# Shaping a minibinder against minor tail protein U

The target was minor tail protein U from Pasteurellaceae, though the sequence used may represent just one domain of it.

Target sequence: MIIHNQIRQEILDVLANGGLKKIKFFHNGKTVFKDLGQELPAISVFIDETESNAFTVCEDEWIGDLQIAIYLPLHSNESELDEIAEQISFIMKDCDLETVSDCRLSRYSYDYDANESAWITATLHYSINYFS

Starting binder, a helical design of 90 residues: SAAAEKLRQQKRQLKKVSMIAKKYLPEYDAEGIAQLRNAVRDAKSMKDVAGVIEQAIALLERIQKKVKDPIQAQLVKKLLGAVERLKAQN

Computed backbone of the complex, before any changes:
Amino acid sequence: MIIHNQIRQEILDVLANGGLKKIKFFHNGKTVFKDLGQELPAISVFIDETESNAFTVCEDEWIGDLQIAIYLPLHSNESELDEIAEQISFIMKDCDLETVSDCRLSRYSYDYDANESAWITATLHYSINYFS
Amino acid sequence: SAAAEKLRQQKRQLKKVSMIAKKYLPEYDAEGIAQLRNAVRDAKSMKDVAGVIEQAIALLERIQKKVKDPIQAQLVKKLLGAVERLKAQN
């Protein structure tokens, strides 16, 4: 849906202007890295699953899982993921988004078992409410 | 704190009202809808929220007088009901 691109882009703009000093690249949607030495550190914003959970006469309210994924080089310090994630959480808590009616941090996830991955990642999961 | 959470909850509901009005009712009072959205953003206390609630009621009543489409009329009535419930919580 076009609204999903607008949500992802608004959040990317907020994050890009939020002073995340260690992040070089910001991606709208999931990304595939071709040259890791030149494409990391990165953030990707994407939406995994959404459901219509409310019915109105004119509008469906949607609830989605918006994910902000942090990608660092494989041998990076794990605490660096935690520091960046905390900075993101402060930026997101302080912002006033136009595309969503609600945006709440619901969980963190980490990927430590990616033996063949060329990066490490942590993902912030935001429950979002919006109209489409 | 409980007071801060109540403020956030009230602002969230008023933001939702303003977003629905902007999407489905913009032709009736686009400027008033924009002013409501800004007032919600700028509210910092429950006193501010009480003023925003009255602003929302006045806006929706103005829109209600102009609406002829029965689907939009039902929507305005629903939005008014939602804002009146917020008023009753104060």
């Amino acid at each position: 849906m076009i609204i999903h691109n607008q949500i992802r882009q608004e959040i990317l703009d907020v994050l890009a202007n939020g002073g995340l000093k260690k992040i070089k690249f910001f991606h709208n949607g999931k990304t595939v890295f071709k040259d890791l030495g030149q494409e990391l550190p990165a953030i990707s914003v994407f939406i995994d699953e959404t459901e219509s959970n409310a019915f109105t006469v004119c509008e469906d309210e949607w609830i989605g899982d918006l994910q902000i994924a942090i990608y660092l080089p494989l041998h990076s310090n794990e605490s660096e993921l935690d520091e960046i994630a905390e900075q993101i959480s402060f930026i997101m808590k302080d912002c006033d988004l136009e595309t969503v009616s609600d945006c709440r941090l619901s969980r963190y996830s980490y990927d430590y078992d990616a033996n063949e991955s060329a990066w490490i990642t942590a993902t912030l999961h935001y429950s979002i409410n919006y109209f489409s | 704190s409980a007071a801060a959470e109540k403020l956030r909850q009230q602002k969230r509901q008023l933001k939702k009202v303003s977003m629905i009005a902007k999407k489905y009712l913009p032709e009736y009072d686009a400027e008033g809808i924009a002013q409501l959205r800004n007032a919600v953003r700028d509210a910092k206390s429950m006193k501010d929220v009480a003023g925003v609630i009255e602003q929302a009621i006045a806006l929706l009543e103005r829109i209600q007088k102009k609406v002829k489409d029965p689907i939009q009329a039902q929507l305005v009535k629903k939005l008014l009901g939602a804002v009146e419930r917020l008023k009753a919580q104060n």

The site on the target combined a loop running from F55 to E59, another from D96 to V100, and the strand residues S101, D102, R104 and F131. It mixed acidic side chains with hydrophobic ones, and the starting binder met it with helices 1 and 2.

Every structure and binding outcome here came from prediction, with nothing measured. Each candidate was built on the best design so far, the current lead, and compared with it.

## 1. R12V

The binder's R12, on helix 1, lay against target D102 and formed a salt bridge with it. With R12V, the candidate scored far above the starting design and became the current lead.

Valine still touched D102, while binder R8 took over the salt bridge and came close to the target's positively charged R104. A compact side chain at position 12 may have preserved the packing while making room for R8.

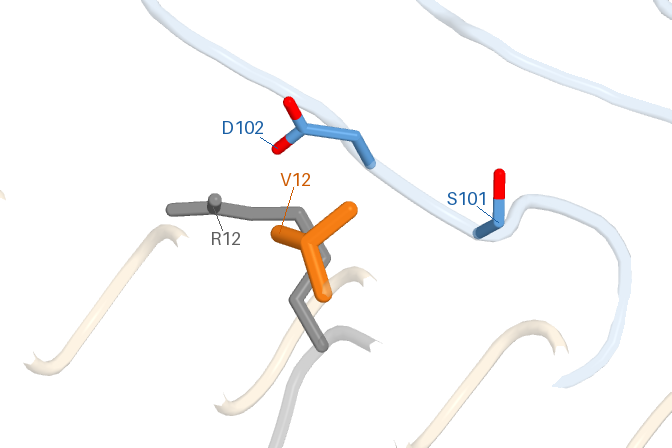
R12V beside target S101 and D102, with the old side chain in gray, the new one in orange and target residues in blue. Throughout, dashed lines are the polar contacts of just the one model drawn; the description keeps to bonds found in a majority of the models.

## 2. R8M + R37V

These edits replaced two binder arginines. R8 paired with target D102 and rested against R104, while R37, on helix 2, formed salt bridges with target D96 and E98 and a hydrogen bond to the L97 backbone.

The candidate came out far behind in the prediction and was dropped. It could not be placed on the target with confidence. Losing positive charge opposite an acidic surface was a plausible cause, though the edits were not separated.

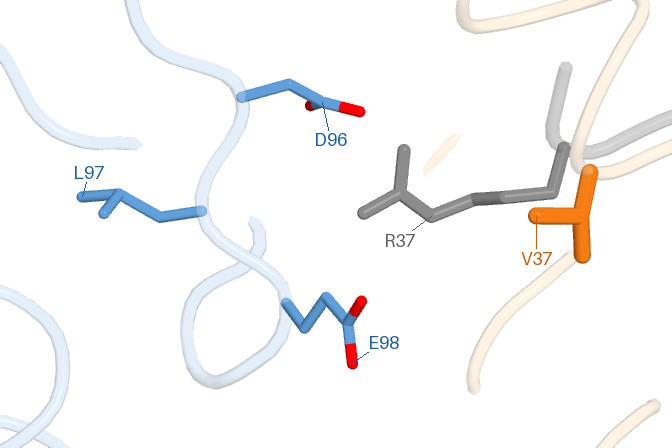
R37V with target D96, L97 and E98.

## 3. K16W + I20Y

Two aromatic side chains went into helix 1. They replaced K16, which paired with target E61 and touched S101 and F131, and I20, which sat against target F55 and F131.

This was a much poorer predicted binder, and neither edit was kept. No reliable binding arrangement emerged. The large rings may have crowded the surface around target F131, but either edit could have been responsible.

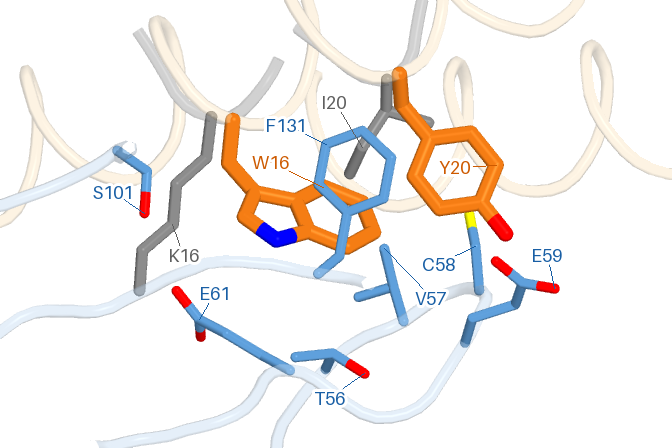
K16W + I20Y with target residues including E59, E61, S101 and F131.

## 4. K78E

K78E reversed a charge on helix 4, where the lysine only grazed target F55 and T56. The edit was expected to help, and it joined the current lead.

The glutamate settled against target T56 and V57 and hydrogen-bonded to the V57 backbone. Binder L75 also gained contact with target C58, although binder Y24 lost its hydrogen bond to that residue's backbone. Unlike lysine, glutamate can accept a hydrogen bond from a backbone NH, which probably helped anchor helix 4 to this loop.

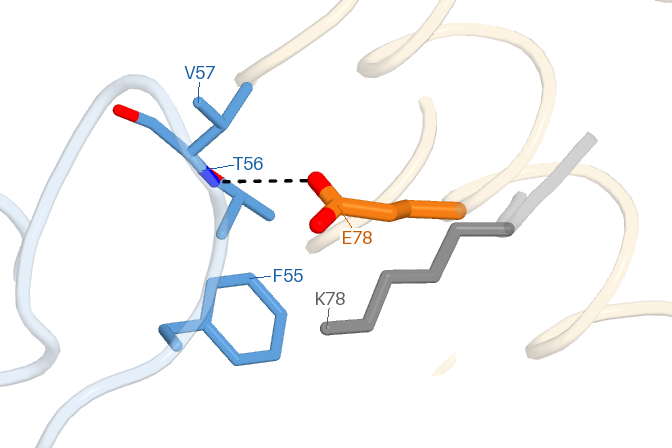
K78E beside target F55, T56 and V57.

## 5. R8K + L75T

R8K changed the arginine that paired with target D102 and touched R104. L75T put a smaller, polar residue on helix 4, where leucine lay against target T56 and C58.

The pair scored below the current lead and was set aside. K8 touched R104 without the salt bridge, and T75 only skimmed target V57 and C58. Either loss might have outweighed the contacts gained by binder I20 and Y24.

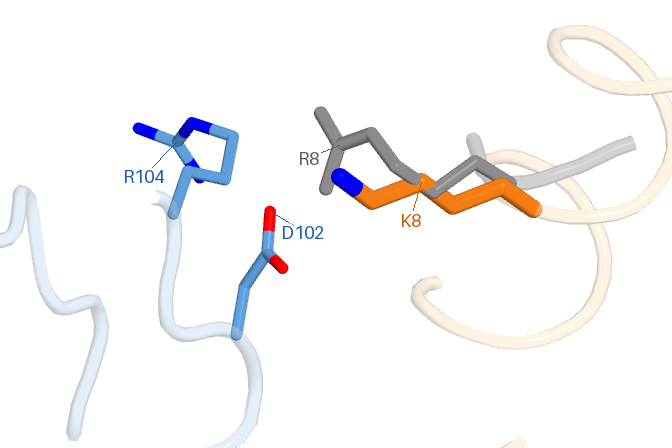
R8K with target D102 and R104.

## 6. I20L

In the current lead, binder I20 rested on target F131. Swapping it for its isomer, leucine, gave a better predicted binder, and I20L was carried forward.

L20 reached both F55 and F131 on the target, while binder K16 lost contact with F55. Leucine branches farther from the backbone, a shape that apparently suited these aromatic rings better.

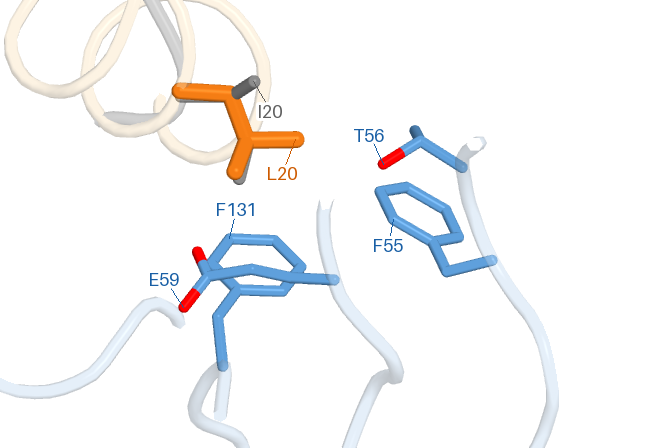
I20L with target F55, T56, E59 and F131.

## 7. K15I + I71W

Binder K15 formed a salt bridge with target D96, hydrogen-bonded to the backbones of L97 and V100, and touched S101. It became isoleucine, while I71, a helix 4 residue against target V57, became tryptophan.

Together the edits were expected to hurt badly, so the current lead stood. I15 kept only the S101 contact, W71 lay against target C58, and binder R41 picked up a salt bridge with D96. Losing the lysine's polar network seemed the likeliest explanation, although the bulky tryptophan may have contributed.

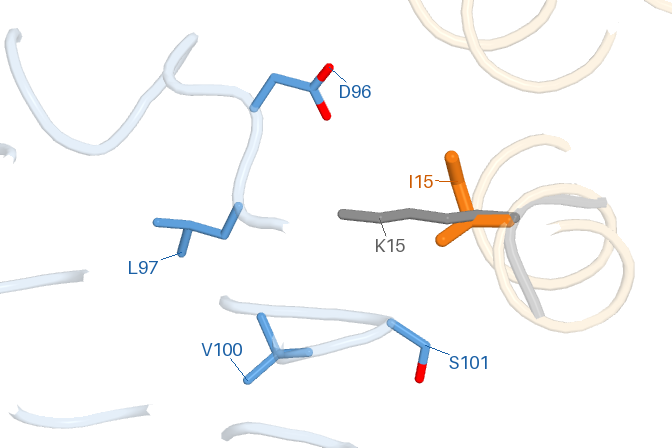
K15I with target D96, L97, V100 and S101.

## 8. I71V

I71V trimmed one carbon from a binder side chain touching target V57. The candidate scored about level with the current lead and was not adopted. Valine maintained the contact, suggesting that the extra carbon added little.

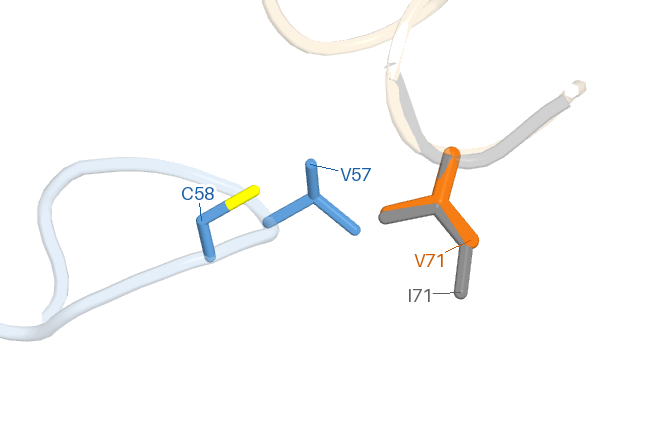
I71V beside target V57 and C58.

## 9. K16S + A82I

K16S shortened the lysine that paired with target E61 and touched S101 and F131. A82I enlarged a helix 4 alanine that had no consistent contact with the target.

The candidate came out ahead in the prediction, and both edits entered the current lead. S16 gave up the salt bridge but hydrogen-bonded to S101 and still touched F131, while I82 reached target F55. The gain could have come from the serine's fit, the added hydrophobic packing or both.

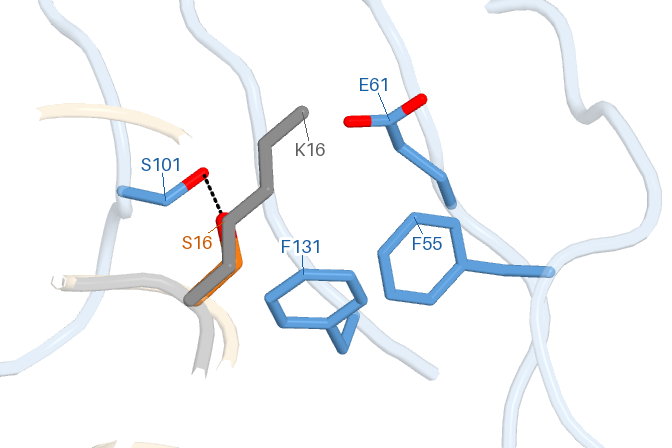
K16S with target F55, E61, S101 and F131.

## 10. S16M

S16M put a longer, nonpolar side chain in place of the serine that bonded to target S101 and touched F131. It scored below the current lead, so serine stayed.

Methionine lay against target F55, S101 and F131, but the hydrogen bond was gone. A small polar residue seemed to suit this spot better than broader packing did.

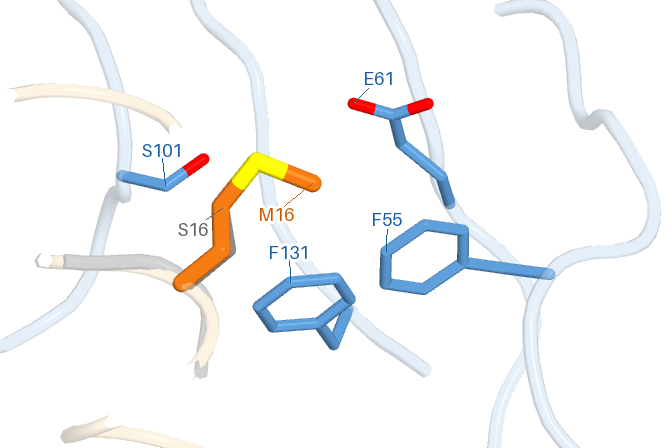
S16M with target F55, E61, S101 and F131.

## 11. Y24A

Binder Y24, on helix 1, rested against target C58 and E59 and hydrogen-bonded to E59. Cutting it back to alanine left the prediction about the same, and the edit was not kept.

A24 made no lasting contact, binder S16 lost its hydrogen bond to target S101, and binder R8 gained packing against target R104. The contacts did not readily explain the tie, but the tyrosine appeared dispensable.

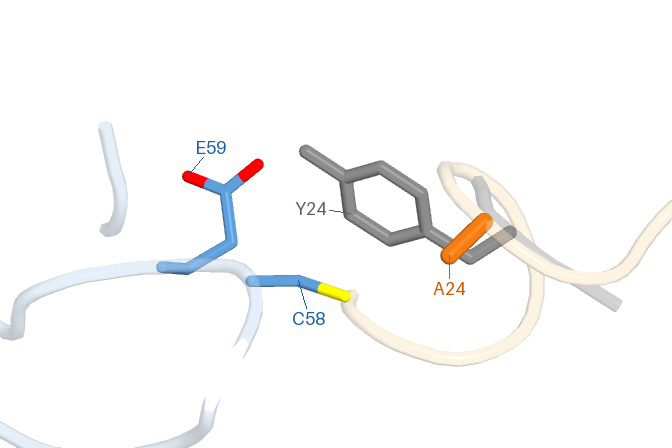
Y24A beside target C58 and E59.

## 12. Y24H

Y24H gave the same position, facing target C58 and E59, a smaller ring. This was expected neither to help nor to hurt, and tyrosine remained. Histidine touched both residues without the hydrogen bond to E59, which suggested that the bond mattered little.

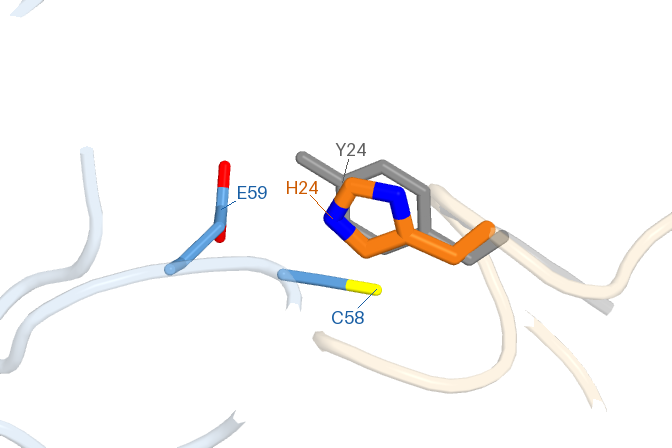
Y24H beside target C58 and E59.

## 13. E78V

E78V replaced the binder glutamate that lay along target T56 and V57 and bonded to the V57 backbone. The result was a poorer predicted binder, and E78 was retained.

Valine made only glancing contact with T56. Like the original lysine, its side chain could not accept a hydrogen bond, supporting the idea that this position benefited from an acceptor with enough reach.

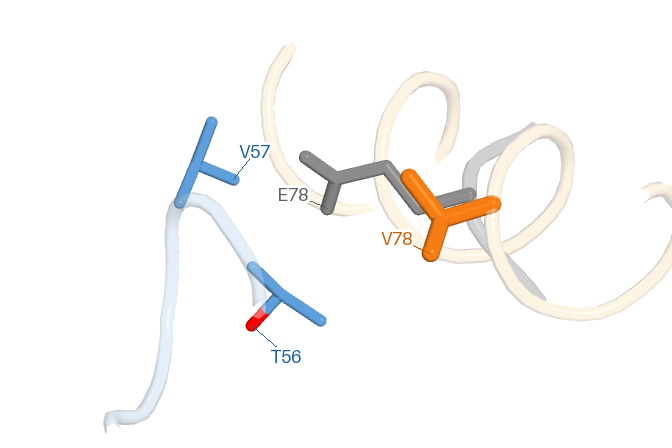
E78V with target T56 and V57.

## 14. R8D

R8D reversed the charge of the binder arginine that paired with target D102 and sat near R104. The candidate came out roughly even, leaving the current lead in place.

Aspartate had no stable contact with the target. Losing the attraction to D102 may have been offset by removing the repulsion from R104.

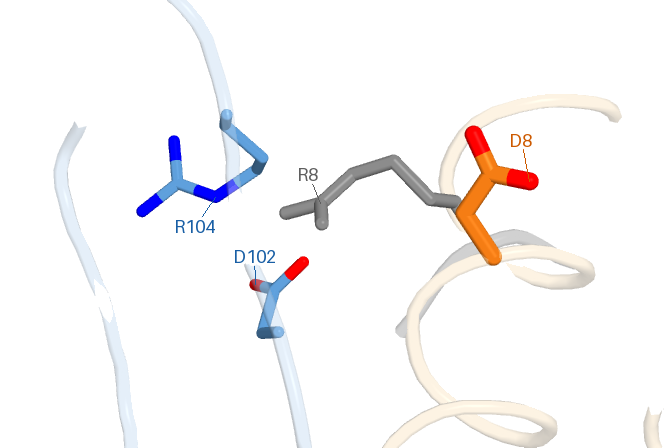
R8D with target D102 and R104.

## 15. R8Y + Y24H

Here tyrosine replaced binder R8, near target D102 and R104, and histidine replaced binder Y24, against target C58 and E59. The pair scored about the same as the current lead and was not carried forward.

Y8 hydrogen-bonded to D102 and touched both it and R104, H24 preserved the old packing and the hydrogen bond to E59, and binder E5 gained a salt bridge with R104. These contacts brought no clear advantage, consistent with both positions being tolerant.

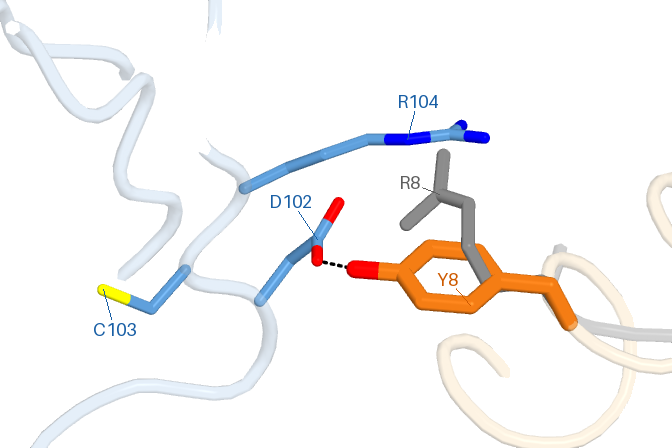
R8Y with target D102, C103 and R104.

## 16. M19V

M19V shortened a helix 1 methionine that lay against target V100 and S101. The candidate fell far behind in the prediction and was discarded.

Valine lost that packing and merely brushed target F131. Its short, branched side chain probably could not span the distance that flexible methionine covered.

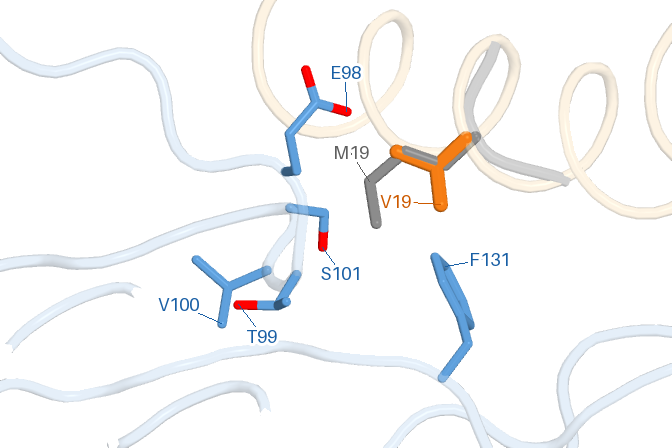
M19V with target E98, T99, V100, S101 and F131.

## The highest-ranked design

Candidate 9 ranked best overall, carrying R12V + K16S + I20L + K78E + A82I. It scored far above the starting design, and its interface was predicted with confidence.

Final sequence: SAAAEKLRQQKVQLKSVSMLAKKYLPEYDAEGIAQLRNAVRDAKSMKDVAGVIEQAIALLERIQKKVKDPIQAQLVKELLGIVERLKAQN

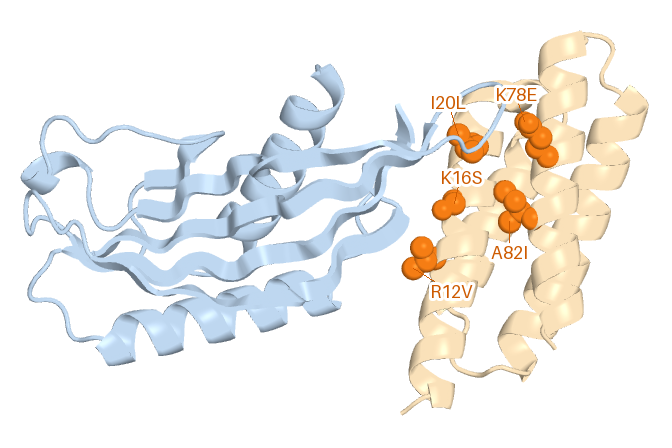
The final complex, with the target in pale blue, the binder in pale orange and side chains that differ from the start as orange spheres.

## What this target wants from a binder

The predictions favored closely fitted side chains along binder helix 1: compact valine at 12 against target D102, long methionine at 19 against V100 and S101, and leucine at 20 against F55 and F131. Position 16 did best with a small serine able to hydrogen-bond to target S101.

Opposite the target's acidic D96 and E98, the best design kept binder K15 and R37, which combined salt bridges with hydrogen bonds to the backbone. Both looked important, although each was replaced only alongside another edit.

On helix 4, the predictions favored glutamate at 78, reaching the backbone of target V57. Hydrophobic binder residues L75 and I82 lay against the same loop, though their separate contributions were not isolated. Binder positions 8 and 24 tolerated varied side chains, and 71 accepted valine as readily as isoleucine.

The predictions argued against shortening M19 to valine, adding bulk at 16, removing the hydrogen-bond acceptor at 78 and, more tentatively, making 15 or 37 hydrophobic. Reach and chemical fit appeared to matter more than simply adding contacts.